# Mutations in a nanobody designed against ribosome assembly factor SBDS

The binder covered a patch of strands and adjoining loops on the archaeal ribosome assembly factor SBDS. This surface combined threonines, a histidine, a methionine and a leucine with several charged side chains, mostly basic. The binder was a nanobody (VHH) of 121 residues.

Target sequence, possibly a single domain: MTSAEHQKMLNSLAITLESQGITITHIDIAEMPEYFDEKYRSLPKPKERDGQTPDLEGMKGALRHLGEVKTYIKDDPNINAQLKAFTGREMNGKDIPLHIAVPKELKKELEKKLYKLGLYEKCKKGSIRIWS

Starting nanobody: QVQLQESGGGLVQPGGSLRLSCAASGRTFRRYIGSWFRQAPGKEREFVAVAPWGGGSPFYADSVQGRFTVSRDDAKNTVYLQMNSLKPEDTAVYYCAILEIDSSGDETYYWGQGTQVTVSA

Computed backbone of the complex, before any changes:
Amino acid sequence: MTSAEHQKMLNSLAITLESQGITITHIDIAEMPEYFDEKYRSLPKPKERDGQTPDLEGMKGALRHLGEVKTYIKDDPNINAQLKAFTGREMNGKDIPLHIAVPKELKKELEKKLYKLGLYEKCKKGSIRIWS
Amino acid sequence: QVQLQESGGGLVQPGGSLRLSCAASGRTFRRYIGSWFRQAPGKEREFVAVAPWGGGSPFYADSVQGRFTVSRDDAKNTVYLQMNSLKPEDTAVYYCAILEIDSSGDETYYWGQGTQVTVSA
Repeated sequence: MTSAEHQKMLNSLAITLESQGITITHIDIAEMPEYFDEKYRSLPKPKERDGQTPDLEGMKGALRHLGEVKTYIKDDPNINAQLKAFTGREMNGKDIPLHIAVPKELKKELEKKLYKLGLYEKCKKGSIRIWS
Repeated sequence: QVQLQESGGGLVQPGGSLRLSCAASGRTFRRYIGSWFRQAPGKEREFVAVAPWGGGSPFYADSVQGRFTVSRDDAKNTVYLQMNSLKPEDTAVYYCAILEIDSSGDETYYWGQGTQVTVSA
């Protein structure tokens, strides 16, 4: 279920990633275009990867980046599958970075989830970034 | 069938300028990202600059920021790289790349053959 909070955070994540040199190529606007900058409204939706679809995709140079907004963690039955699908991929011999936007109050819960899933080393090397 | 043709490379003195062009033929692109990469002898290919479509800001590698400017002319299906204040370390084969994204969101990469840029006193 897609909420207004989720969509507003997705717009903010897209803007943040552009400030990092990432060109946004795909973004999942769930019939709420009013929350998005006009430049995102005509972009296609992201593509499915390993049964999971990220909230946005972009490119920094020749490297793909994925973005995901999580507004809840412990009650999300699909989060483990999503995190595994989005972090297990490489492009040109490098990890495809995953950017996760969460509310500040959920940051520690997300960090614990990533640790439990064995993804700590990817966080340390910057292949997983948390934005809050 | 899409073909990319780079041009504008050559020999130039330090501090000089060159303008590279990358012309795409075969059909008109609706959505594309134009990019430049370079490869010096014995080194890996590295990102130089990207020209995103509509509304997006260009982005540059730190080593060329402030000296290079990427642009595009959609009517001519052409991406440009204006290179100013050239240094010997800019010597490389420069490659154009186009990432096309269709209405379904499918991506196709096209690469040019490369054009040599040599910066030498």

Residues were numbered sequentially along each chain, rather than by an antibody scheme. All structures and binding outcomes were computed, and none was measured. Each step tested one mutation on the template, the best design up to that point.

## 1. D106T

The mutation D106T was predicted to be neutral for binding. In CDR3, D106 had formed a salt bridge with target K47, whereas threonine only grazed that lysine. The ion pair apparently contributed little, as is common for charges exposed to water. The template was unchanged.

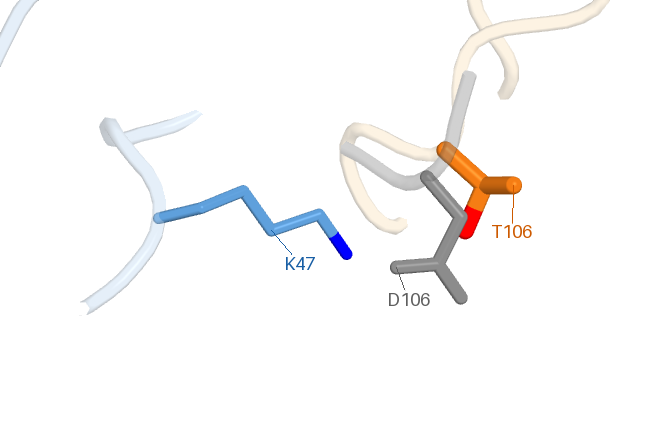
D106T beside target K47, with the old side chain in gray, the new one in orange and target residues in blue. Only one of the repeated predictions is pictured each time, with dashes for its possible hydrogen bonds; some don't hold up in repeat predictions, and the text doesn't count them.

## 2. R31E

The modelled complex bearing R31E was likely looser than with the template. R31, in CDR1, had hydrogen-bonded to the backbone of target S42, and the glutamate variant could not be placed reliably. Glutamate reverses the charge and cannot donate a hydrogen bond, either of which might explain the loss. R31 was retained.

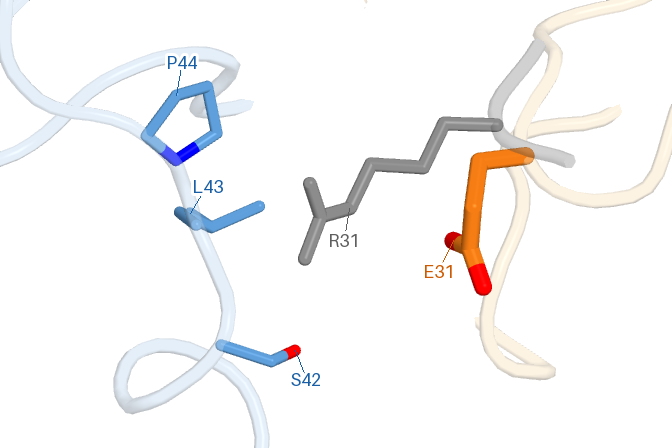
R31E with target S42, L43 and P44.

## 3. I101F

For predicted binding, I101F was harmful, and it was discarded. I101, in CDR3, had rested against target T25, but with phenylalanine the binder's position became uncertain. A rigid aromatic ring may have been too large for the space against this strand.

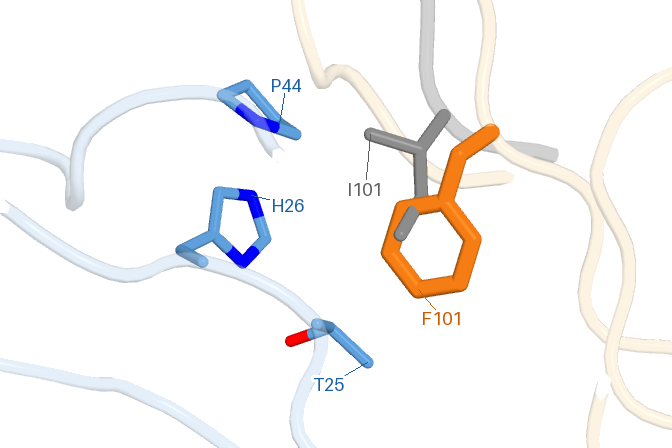
I101F with target T25, H26 and P44.

## 4. E107F

According to the model, E107F likely diminished binding. E107, in CDR3, had lain against target H26 and formed a salt bridge with R64, despite the nearby negative charge of target E57. Phenylalanine gave no dependable binding geometry, suggesting that a hydrophobic ring could not compensate for the lost ion pair. E107 was kept.

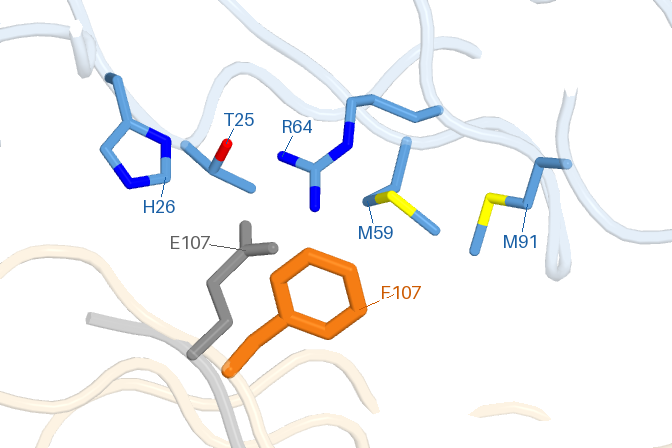
E107F with target T25, H26, M59, R64 and M91.

## 5. R31S

R31S was computed to destabilize the complex and was not adopted. Arginine's hydrogen bond to the target S42 backbone gave way to an uncertain binding arrangement. Because serine is uncharged, the earlier glutamate result was probably not due to negative charge alone. Arginine's reach or positive charge appeared to matter.

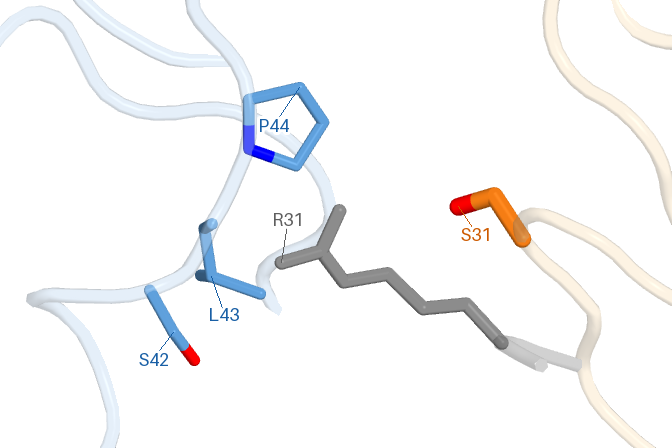
R31S, with the variant laid onto the earlier design's pose, beside target S42, L43 and P44.

## 6. Y109K

With Y109K, the predicted complex was about as tight as with the template. The CDR3 tyrosine had packed against target M59, while lysine found no lasting partner. Elsewhere, binder I33 gained contact with M59 and binder F59 lost contact with target G21. Other residues may have covered the methionine well enough to make the tyrosine dispensable. The template stayed as it was.

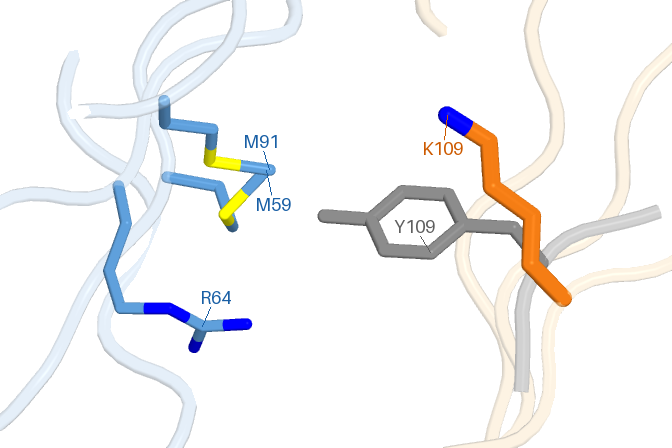
Y109K with target M59, R64 and M91.

## 7. D106S

For computed binding, D106S was of little consequence and was not carried forward. Like threonine, serine replaced the salt bridge to target K47 with a marginal contact. The two results together suggested that a small polar residue sufficed here, with or without a charge.

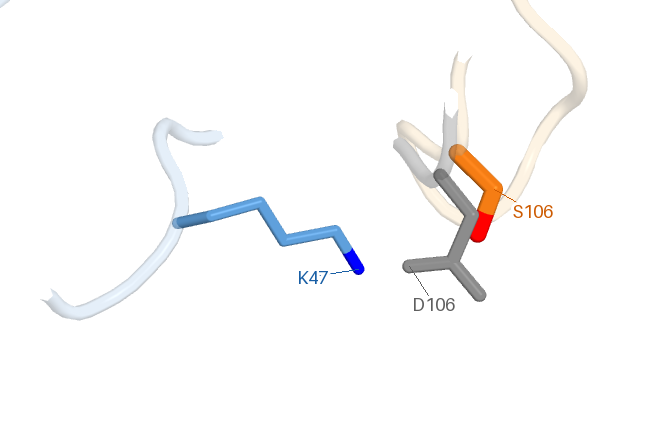
D106S beside target K47.

## 8. E107Y

The model indicated that E107Y likely weakened binding. Glutamate had engaged target H26 and R64, but the tyrosine variant had no well-defined placement. Adding a hydroxyl to the ring thus did not appear to substitute for a carboxylate facing arginine. The template kept E107.

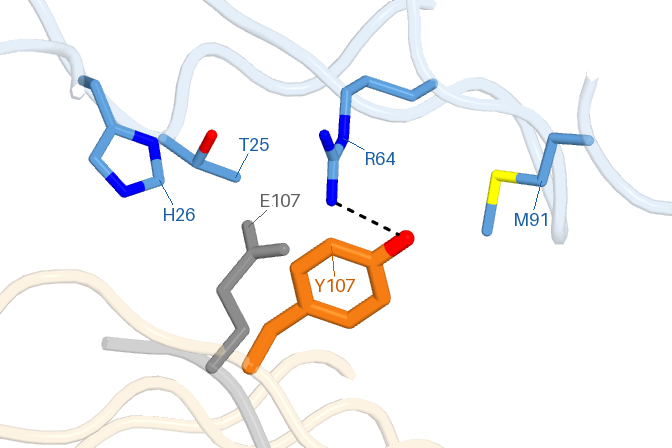
E107Y with target T25, H26, R64 and M91.

## 9. I101N

I101N was predicted to be destabilizing and was dropped. Isoleucine had packed against target T25, whereas asparagine left the complex poorly defined. Since both a larger aromatic residue and a polar one of similar size fared worse, the site seemed to favor a compact aliphatic side chain.

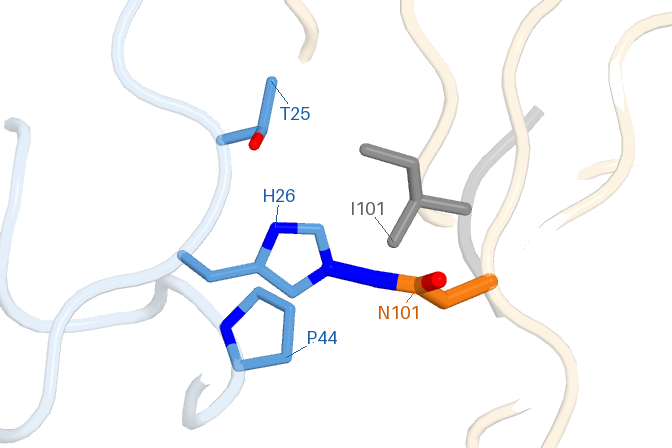
I101N with target T25, H26 and P44.

## 10. D102R

The complex bearing D102R was predicted to be tighter than with the template. D102, in CDR3, had made no persistent contact with the target, and arginine only brushed target P44. Binder I101, however, gained packing against target H26. The benefit may therefore have been indirect, through a small adjustment of the loop. D102R entered the template.

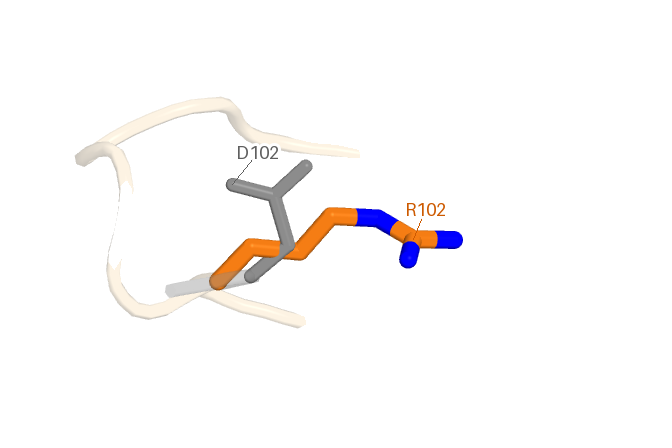
D102R, with no target residue close enough to be drawn.

## 11. E107P

For predicted binding, E107P was severely harmful and was rejected. In place of glutamate's contacts with target H26 and R64, proline gave no reliable arrangement. Like the aromatic replacements, it removed the charge. It also restricts the backbone and lacks an amide hydrogen, so distortion of CDR3 may explain the larger penalty.

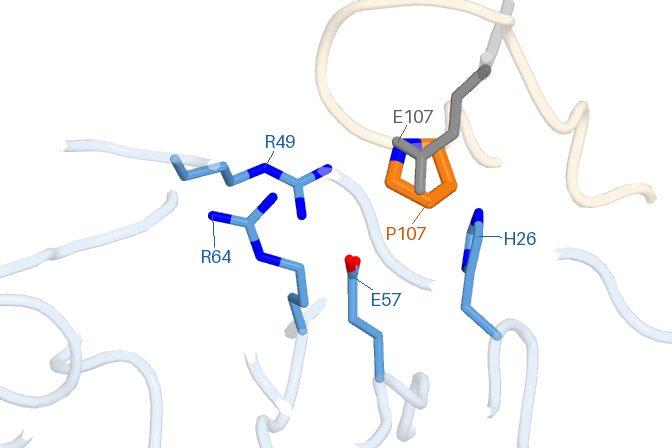
E107P with target H26, R49, E57 and R64.

## 12. S103D

By the model's estimate, S103D likely enhanced binding. Serine and aspartate at this CDR3 position both made only glancing contact with target P44, so the contacts did not explain the gain. Aspartate might have steadied the loop or complemented the target's nearby lysines. S103D joined D102R in the template.

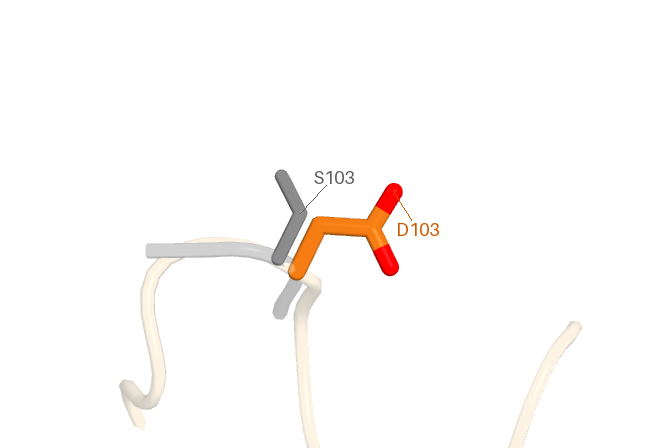
S103D, with no target residue close enough to be drawn.

## 13. R31H

R31H was computed to be destabilizing for binding. Histidine preserved the hydrogen bond to the target S42 backbone, added another to S42, and packed against S42 and L43. These richer contacts did not account for the outcome. Histidine is shorter than arginine and mostly uncharged, which again pointed to length or positive charge. R31 remained.

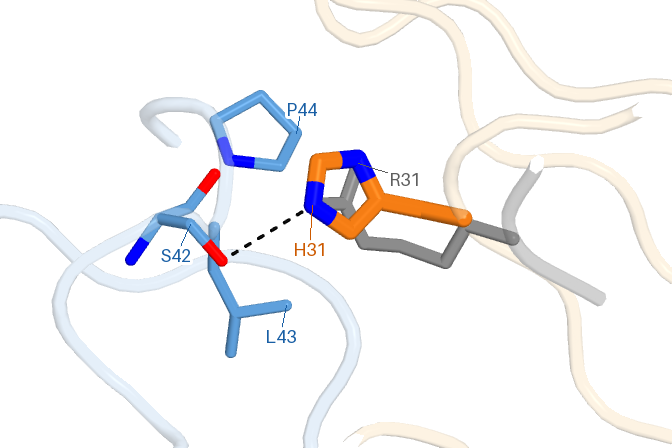
R31H with target S42, L43 and P44.

## 14. D103G

The modelled complex with D103G was likely looser than with the template, which kept D103. Glycine, like aspartate, lay at the very edge of contact with target P44. Aspartate had now outperformed both serine and glycine without a visible change in contacts, consistent with an effect of its charge or on loop shape.

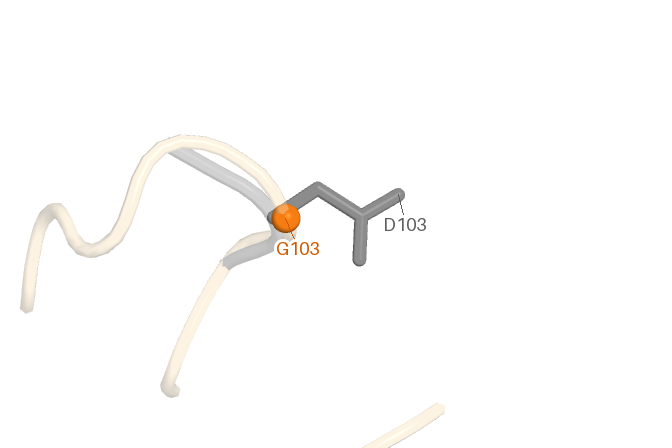
D103G, with no target residue close enough to be drawn.

## 15. R31Y

For computed binding, R31Y was strongly detrimental and was set aside. Arginine had reached the target S42 backbone, but the tyrosine variant could not be positioned with confidence. Tyrosine lacks the positive charge, as did the other replacements, and its bulky ring may also have crowded this target loop.

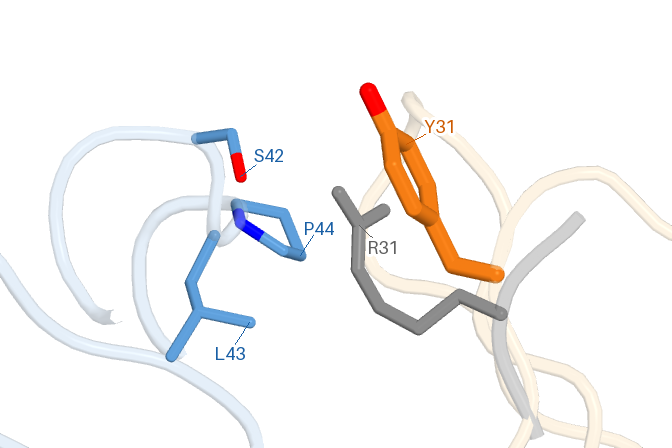
R31Y with target S42, L43 and P44.

## 16. I33L

According to the model, I33L likely enhanced binding by a wide margin. In the template, I33 of CDR1 packed against target T23 and M59, and leucine kept both partners. Contact with target G61 passed from binder F37 to binder F59. Leucine branches one carbon farther from the backbone than isoleucine, which may have let the binder seat better on the strands. I33L was adopted.

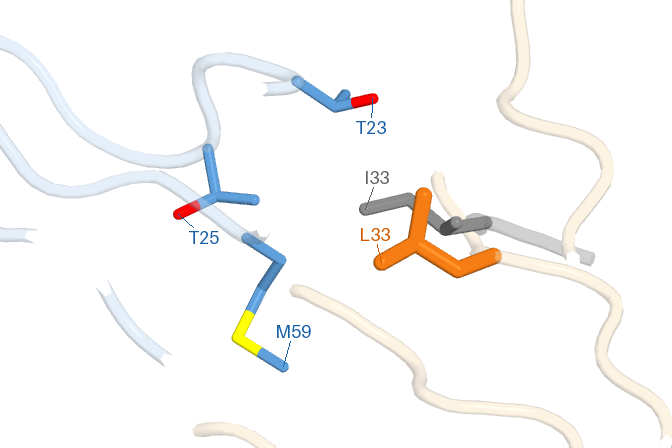
I33L with target T23, T25 and M59.

## The resulting design and what the target favored

The best design carried I33L, D102R and S103D. Its predicted binding was far better than that of the starting nanobody, although confidence in the modelled interface was moderate.

Final sequence: QVQLQESGGGLVQPGGSLRLSCAASGRTFRRYLGSWFRQAPGKEREFVAVAPWGGGSPFYADSVQGRFTVSRDDAKNTVYLQMNSLKPEDTAVYYCAILEIRDSGDETYYWGQGTQVTVSA

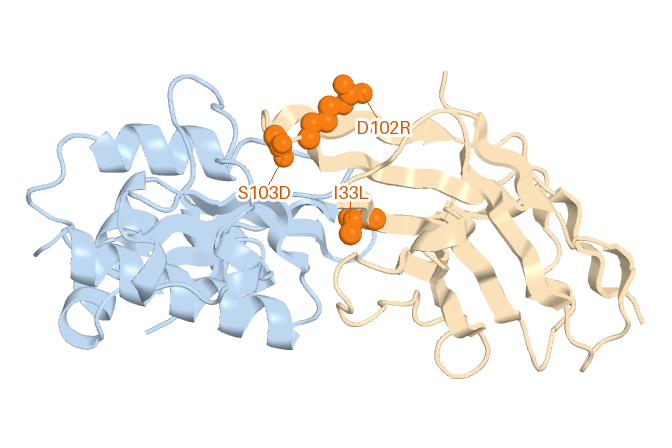
The whole final complex, with the target in pale blue, the binder in pale orange and side chains that differ from the start as orange spheres.

The predictions favored compact aliphatic side chains against the target's strands: binder L33 on T23 and M59, and binder I101 on T25, H26 and nearby P44. Several untested binder residues completed the interface. P52, W53 and L99 covered target T23, T25, L43 and M59, while F37, F47 and F59 lay over the target's K60 to A62 loop. The backbone of binder G105 hydrogen-bonded to target H26.

Among charged binder residues, the predictions favored arginine at 31, reaching the target S42 backbone, and glutamate at 107, paired with target R64. They also preferred R102 and D103, although neither made substantial contact. Position 106 tolerated small polar residues, and position 109 tolerated lysine. The changes to avoid, by these predictions, were replacement of R31, especially by tyrosine, aromatic residues or proline at 107, phenylalanine or asparagine at 101, and glycine at 103.